The target is a group-specific protein from Bacillales.

Target sequence: MKVESEKALRVKSLSQDILEHLMEDSTSYNHEDLKHVIEMLSRSVSDLATLYTDRECDHETALKGTISKMRISYNVLQYKETSKLVRKQDKYHPQP

Starting nanobody, numbered sequentially along the chain: QVQLVESGGGLAKPGGSLRLSCVATGTIDEFSLLGWYRQAPGKDRELVAEIFGDDFTRYADSVKGRFTISRDDAKNAVYLQMSDLKSEDTAVYYCNIKKLDEDDPYLEFIGYWGQGTRVTVSS

Folding the sequences together gives this model.
């Protein structure tokens, strides 16, 4: 397994998380949030296509960018379910 | 470890302007999500604006057209330009930076918060 394979598995896992969230019956999203998510995911698909088509592409940078955009997308979709997201973000470092 | 120093808060009149600044002690990069949140007395903290990369911004409906978020990665800084201030903008404003945790095999975001800067809008 290559190091790139590990990040690609994270992208796959995030894709599954987003789909599972959307399949739940909590579907009250505002238009601007959905537009933002669609844009982020569309750019993520473009990044992945570039990895496939451009052998000189910086795979590390492209996968990190993809993961960041997909995490932002997932966070936007989970706004109304902040309790689950808070547990994943308990590494916050508040000022004293 | 990232520490955030906010500045630029203060007293303003309705219709006035303020510019908030947040400078980080760590490196801000293109994979970081930067934001401003606010908390009015007795209310929950709410998103005001966030920015990812150069051109992905999101604003609360209540501030669209009046507030602008920007970033300067060379200075490790994020800014909030506040114009046409209203009394309902009175709150403590917090800078937030989310970075990918490179040591986490799941690559979760680590979030950092400033201590806040107070903005008071009153006539």
């Amino acid at each position: 397994m290559k190091v790139e394979s590990e990040k690609a598995l994270r992208v796959k896992s995030l894709s599954q998380d987003i789909l599972e969230h959307l399949m739940e019956d909590s579907t009250s999203y505002n238009h601007e949030d959905l537009k933002h998510v669609i844009e982020m995911l569309s750019r993520s698909v473009s990044d992945l296509a570039t990895l496939y088509t451009d052998r000189e592409c910086d795979h590390e940078t492209a996968l990190k960018g993809t993961i960041s955009k997909m995490r932002i997308s997932y966070n936007v979709l989970q706004y109304k379910e902040t309790s689950k997201l808070v547990r994943k973000q308990d590494k916050y470092h508040p000022q004293p | 470890q990232v520490q955030l120093v906010e500045s630029g808060g203060g007293l303003a009149k309705p219709g006035g302007s303020l510019r908030l600044s947040c400078v980080a002690t760590g490196t801000i990069d293109e994979f970081s999500l930067l934001g401003w949140y606010r908390q009015a007395p007795g209310k929950d903290r709410e998103l005001v604006a966030e920015i990812f990369g150069d051109d992905f911004t999101r604003y609360a409906d209540s501030v669209k057209g009046r507030f602008t978020i920007s970033r300067d990665d060379a200075k490790n800084a994020v800014y909030l330009q506040m114009s046409d201030l209203k009394s309902e903008d009175t709150a403590v404003y917090y800078c937030n930076i989310k970075k990918l945790d490179e040591d986490d095999p799941y690559l979760e975001f680590i979030g950092y918060w400033g201590q806040g800067t107070r903005v008071t809008v009153s006539s």

All structures and binding changes here are computed rather than measured, and reflect how a predictive model rated each variant's interface.

The first mutant carried E102D in CDR3, where Glu102 formed a salt bridge with the target's Lys64 but also lay near the like-charged Glu60. It scored level with the starting design, which remained the reference. In a shifted pose, Asp102 kept the bridge and no longer sat close to Glu60, so either acid seemed able to serve the lysine.

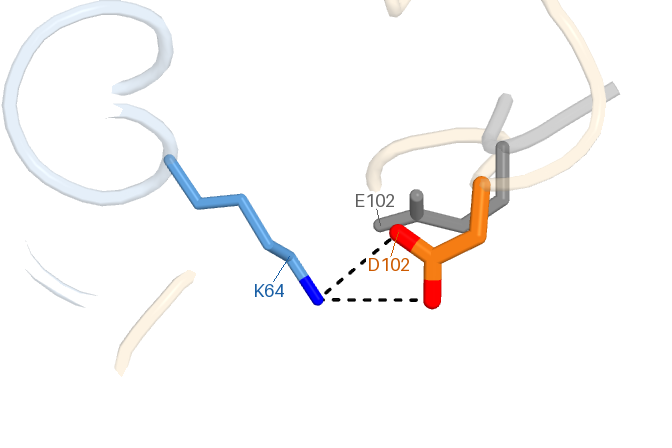
E102D beside Lys64, with the old side chain in gray, the new one in orange and target residues in blue. Dashes in these pictures mark polar contacts in a single prediction; some don't hold up in repeat predictions, and the text doesn't count them.

E108W/I110W placed two tryptophans in CDR3. Glu108 had paired with the target's Arg71, while Ile110 only grazed its Tyr92. Predicted affinity fell, and the edits were dropped. The mutant had no reliable pose from which to read contacts. The lost charge pair or the added bulk could have been responsible.

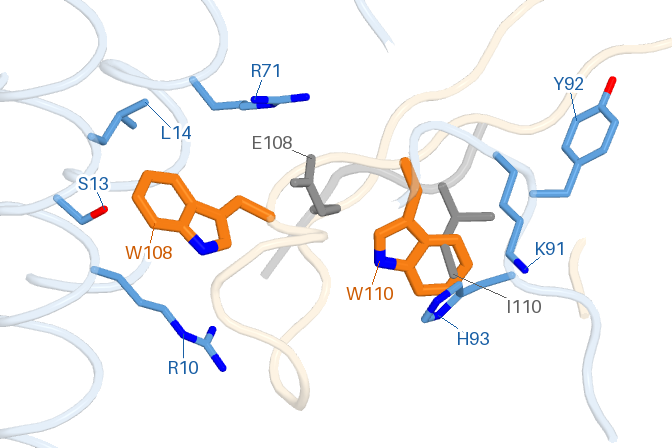
E108W/I110W, with target residues including Arg10, Arg71 and Tyr92.

R58F/L107R changed two loops. In CDR2, Arg58 had formed a salt bridge with the target's Asp33 and rested against His36 and Val76. In CDR3, Leu107 had packed against the target's Lys7 and Ile67, its backbone hydrogen-bonded to Arg71. The predicted effect was strongly negative, and the reference stood. No dependable pose emerged. Removing Asp33's partner and bringing a positive charge toward an already basic patch were both plausible causes.

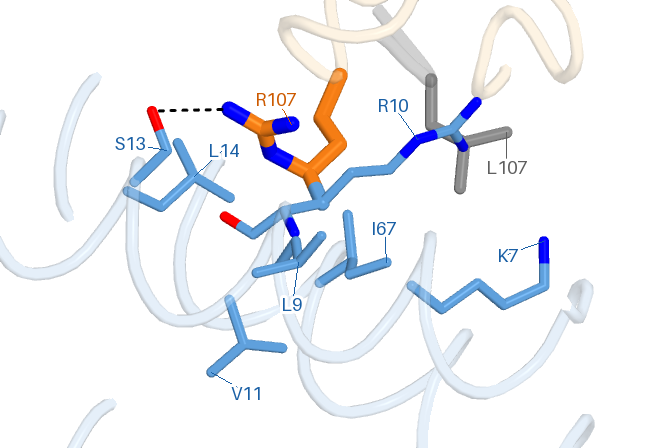
L107R, with target residues including Lys7, Arg10 and Ile67.

E102D/L107F combined the shorter acid, at the position facing the target's Lys64, with an aromatic ring in place of the leucine lying on Lys7 and Ile67. Predicted affinity was essentially unchanged, and neither edit was kept. Asp102 held its bridge, and Phe107 spread across the target's Glu6, Lys7, Arg10 and Ile67. As the pose shifted, the binder gained packing through Leu100 and Trp113, but lost Phe56's contact with Glu39 and Tyr106's backbone bond to Arg71. Position 107 apparently had room for a larger hydrophobic group, without net benefit.

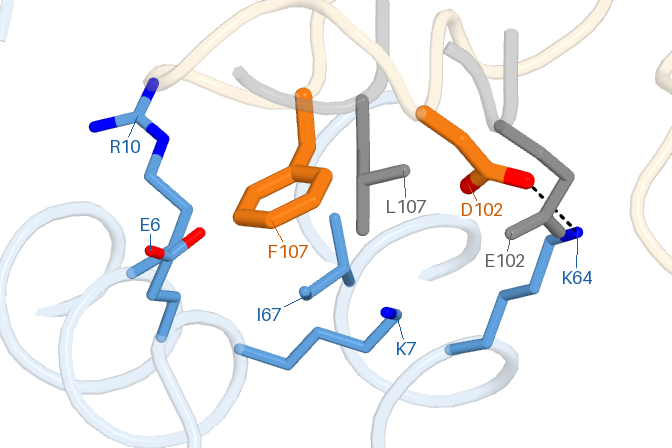
E102D/L107F, with the target's Glu6, Lys7, Arg10, Lys64 and Ile67.

L33M/L100V replaced two leucines: Leu33 in CDR1, which touched the target's Ile72, and Leu100 in CDR3, which lay against its Lys64. The mutant scored below the reference and was set aside. Its placement was too uncertain to assign contacts. Both replacements were hydrophobic, suggesting that shape or reach mattered at one or both sites.

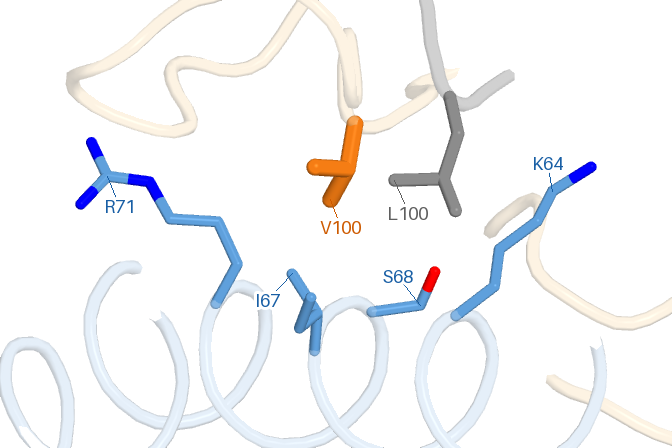
L100V, with the target's Lys64, Ile67, Ser68 and Arg71.

F109T exchanged a CDR3 ring, which covered the target's Ser68, Arg71 and Ile72, for a small polar side chain. Predicted affinity fell sharply, so Phe109 stayed. The model could not place the mutant with confidence, but threonine probably offered too little nonpolar surface to cover this stretch of helix.

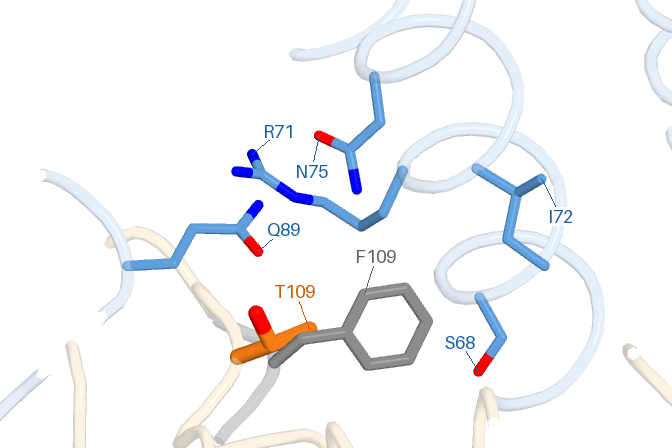
F109T, with target residues including Ser68, Arg71 and Ile72.

T57I altered a CDR2 residue that only brushed the target's His36. The predicted effect was neutral, and the edit was not retained. Ile57 made just as little contact, consistent with a peripheral position. The pose moved, bringing the binder's Leu100 against Ile67 and Ser68 and its Leu107 against Arg10, with no evident reward.

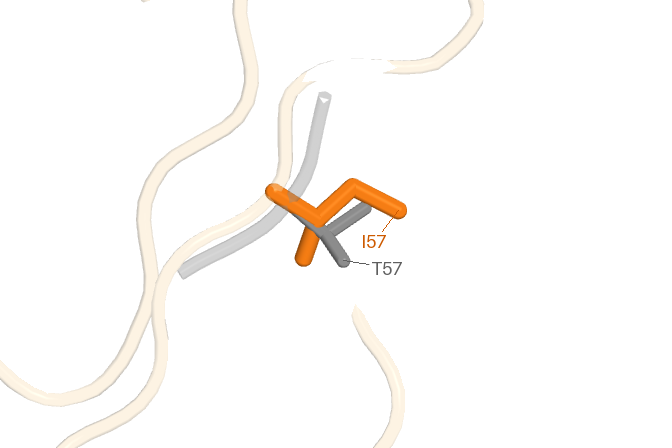
T57I, with no target residue near enough to be drawn.

Y106E put an acid into CDR3 where Tyr106 had leaned on the target's Arg10 and bonded through its backbone to Arg71. This mutant scored about the same as the reference and did not replace it. Glu106 formed a salt bridge with Arg10 and kept the backbone bond, but in the shifted pose the binder's Glu108 lost its bridge to Arg71. One charge pair may simply have been traded for another.

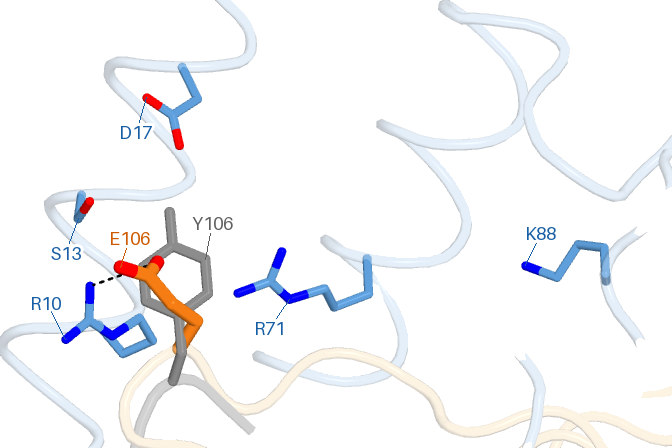
Y106E, with target residues including Arg10 and Arg71.

E108F removed the CDR3 acid that paired with the target's Arg71. Predicted affinity held steady, and the reference was unchanged. With some movement of the binder, Phe108 packed against the target's Arg71 and Arg87. Aromatic rings can lie favorably along arginine side chains, which perhaps made up for the salt bridge.

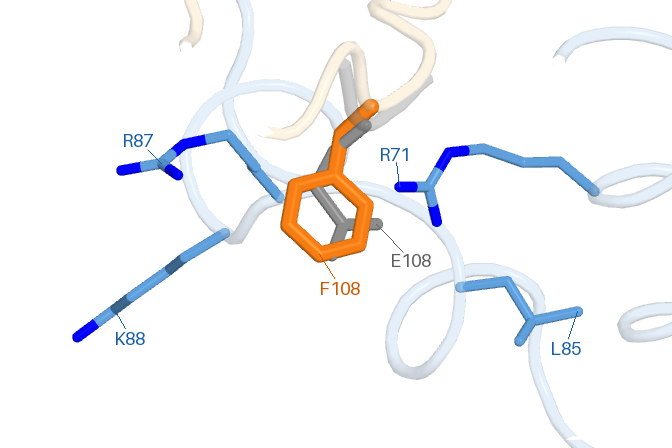
E108F, with target residues including Arg71 and Arg87.

I110P introduced proline at the CDR3 position that had only marginal contact with the target's Tyr92. The predicted effect was negative, and Ile110 was kept. There was no trustworthy pose, and so slight a contact did not explain the loss. Proline restricts the backbone and lacks an amide hydrogen, so it may have disturbed the loop.

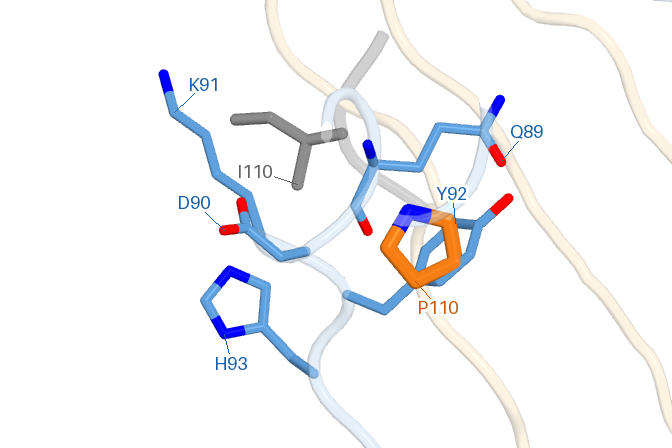
I110P laid onto the reference's pose, with target residues including Lys91, Tyr92 and His93.

Y106Q/F109L replaced two CDR3 aromatics: the tyrosine whose ring lay on the target's Arg10, and the phenylalanine over Ser68, Arg71 and Ile72. The mutant scored far above the reference and took its place, carrying both edits forward. Gln106 hydrogen-bonded to Arg10 and preserved the backbone bond to Arg71, while Leu109 packed against Arg71, Ile72 and Asn75. The pose shifted, adding a salt bridge from the binder's Asp29 to Lys64 and contacts from its Tyr37 to Thr82 and Ser83. Leucine, unlike threonine, preserved a substantial hydrophobic surface, and the slimmer pair may have let the loop seat better. Neither edit was tested alone, so the credit belonged to the pair.

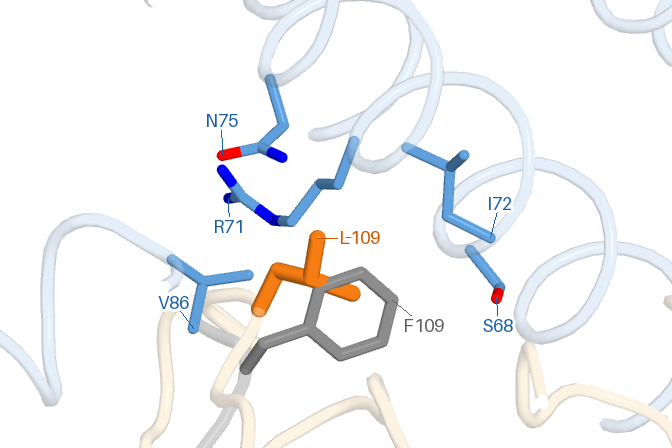
F109L, with target residues including Ser68, Arg71, Ile72 and Asn75.

F52Y added a hydroxyl to the CDR2 ring that sat against the target's Met40, Ser68, Lys69 and Ile72. Predicted affinity rose, and this mutant became the reference. Tyr52 kept all that packing and added a hydrogen bond to Ser68, the likely source of the gain. The accompanying shift cost the binder's Tyr37 and Trp113 their contacts around the target's Ser83, suggesting that those were dispensable.

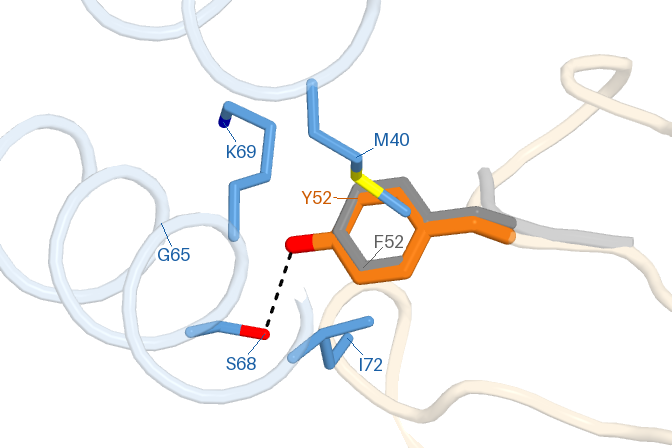
F52Y, with the target's Met40, Gly65, Ser68, Lys69 and Ile72.

L33S/R58L changed the CDR1 leucine on the target's Ile72 and the CDR2 arginine that bridged to Asp33 and touched His36. The mutant scored below the reference and was discarded. It adopted a different pose, in which Ser33 had no consistent contact and Leu58 lay against the target's His36, Glu39 and Met40. The new packing seemingly did not repay the loss of a hydrophobic contact and a salt bridge, though their separate costs were unknown.

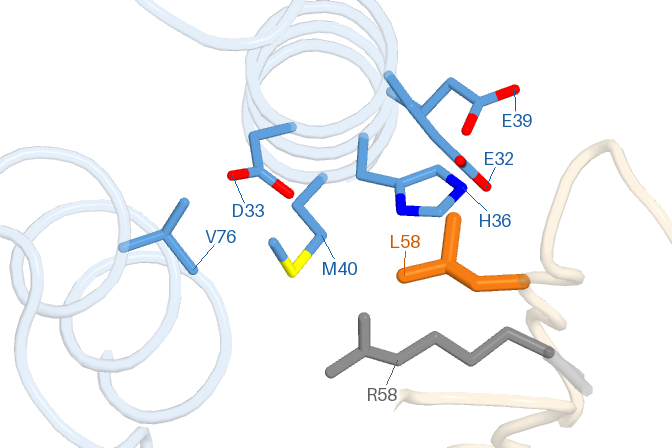
R58L, with target residues including Asp33, His36, Glu39 and Met40.

Y52F/L107V removed the hydroxyl bonded to the target's Ser68 and shortened the leucine resting on Ile67. The predicted effect was large and negative, and neither edit was adopted. Phe52 packed as before without the hydrogen bond. Val107 still touched Ile67 and kept the backbone bond to Arg71, but the pose shifted and the binder's Leu109 left Asn75. The drop was larger than the earlier gain from F52Y, hinting that valine also fitted poorly.

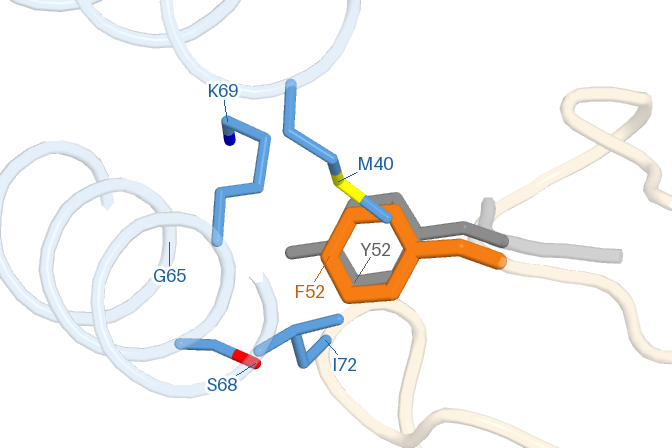
Y52F, with the target's Met40, Gly65, Ser68, Lys69 and Ile72.

Y52H tried a smaller, more polar ring where tyrosine spanned the target's Met40, Ser68, Lys69 and Ile72. Predicted affinity fell steeply, leaving Tyr52 in place. His52 reached only Met40 and Lys69, losing both Ile72 and the bond to Ser68, although the binder's Tyr37 regained contact with Thr82 and Ser83. The site appeared to need a larger, more hydrophobic ring first, with the hydroxyl as a bonus.

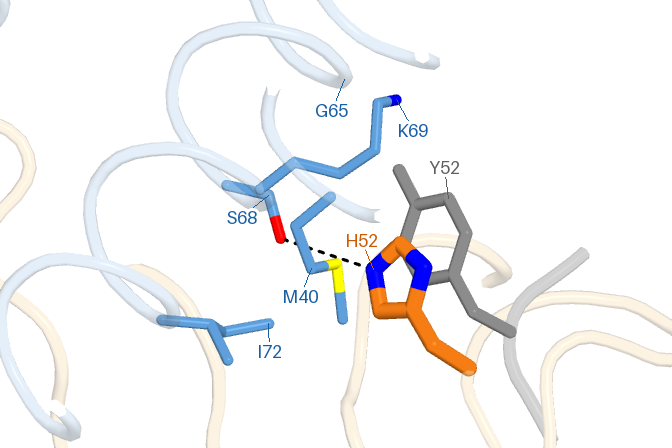
Y52H, with the target's Met40, Gly65, Ser68, Lys69 and Ile72.

L107A cut the side chain lying on the target's Ile67 back to a methyl group. The mutant scored far below the reference and was not pursued. Ala107 kept its backbone bond to Arg71 but touched Arg10 instead of Ile67. The binder's Pro105 gained a backbone bond to Arg10, while Phe31 lost its bond to Ser68 and Leu109 lost Asn75. Taken with the phenylalanine and valine mutants, this suggested that bulk at 107 helped hold the whole pose.

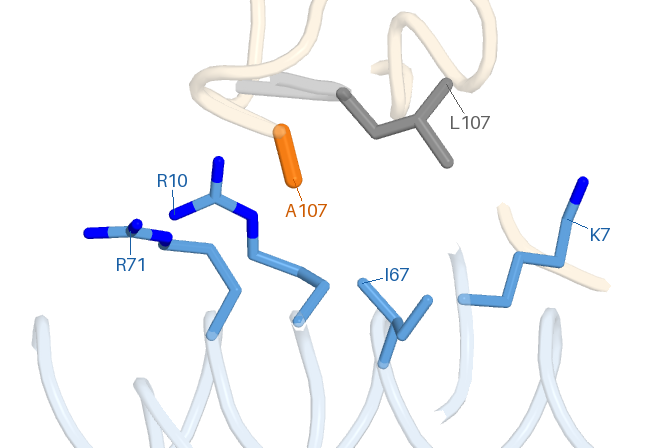
L107A, with the target's Lys7, Arg10, Ile67 and Arg71.

E102D was then made in the current reference, where Glu102 still paired with the target's Lys64. The predicted effect was negligible, and glutamate was retained. Asp102 made the same salt bridge, again suggesting that the length of the acid mattered little.

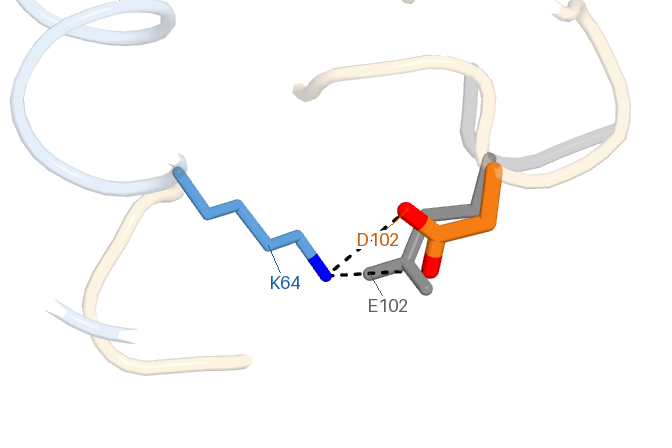
E102D beside the target's Lys64.

L100Q put a polar amide in place of the CDR3 leucine, which by now packed against the target's Lys64, Ile67 and Ser68. Predicted affinity fell by a wide margin, and the edit was rejected. Gln100 bonded to the backbone of Lys64 and still touched Ser68, but lost Ile67. Despite new contacts from the binder's Pro105 and Glu108, the shifted pose gave up Asp29's salt bridge and the backbone bonds of Phe31 and Leu107. Leucine's nonpolar fit had probably supported those surrounding interactions.

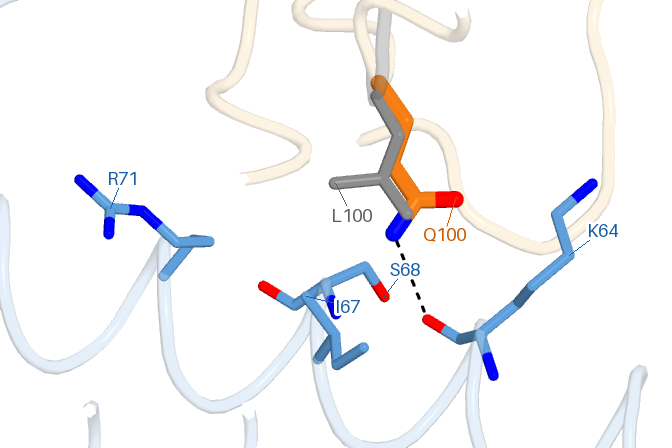
L100Q, with the target's Lys64, Ile67, Ser68 and Arg71.

The best design overall was F52Y/Y106Q/F109L, which scored far above the start, with a moderately confident predicted interface.

Final sequence: QVQLVESGGGLAKPGGSLRLSCVATGTIDEFSLLGWYRQAPGKDRELVAEIYGDDFTRYADSVKGRFTISRDDAKNAVYLQMSDLKSEDTAVYYCNIKKLDEDDPQLELIGYWGQGTRVTVSS

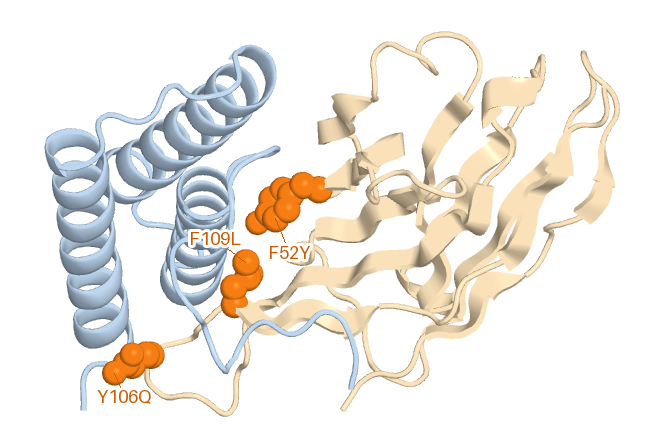
The final complex, with the target in pale blue, the binder in pale orange and the side chains that differ from the start as orange spheres.

The predictions favored hydrophobic cover of the target helix running from Thr61 to Asn75, framed by polar contacts. On the binder, that meant tyrosine at 52, packing between Met40 and Ile72 and bonding to Ser68; leucine at 100 and a leucine-sized or larger hydrophobe at 107, both against Ile67; and leucine at 109 over Arg71 and Ile72, together with glutamine at 106 beside Arg10. The binder's Phe31 and Phe56 also packed on the target but were never varied. Its Leu33 and Arg58, the partners of Ile72 and Asp33, looked worth keeping, although they were changed only in double mutants.

The binder's edges were more forgiving: either acid at 102 suited Lys64, and the starting design tolerated isoleucine at 57 and phenylalanine at 108. The predictions argued against histidine at 52, proline at 110, and small or polar side chains at 100, 107 and 109, even where the replacement offered a new hydrogen bond.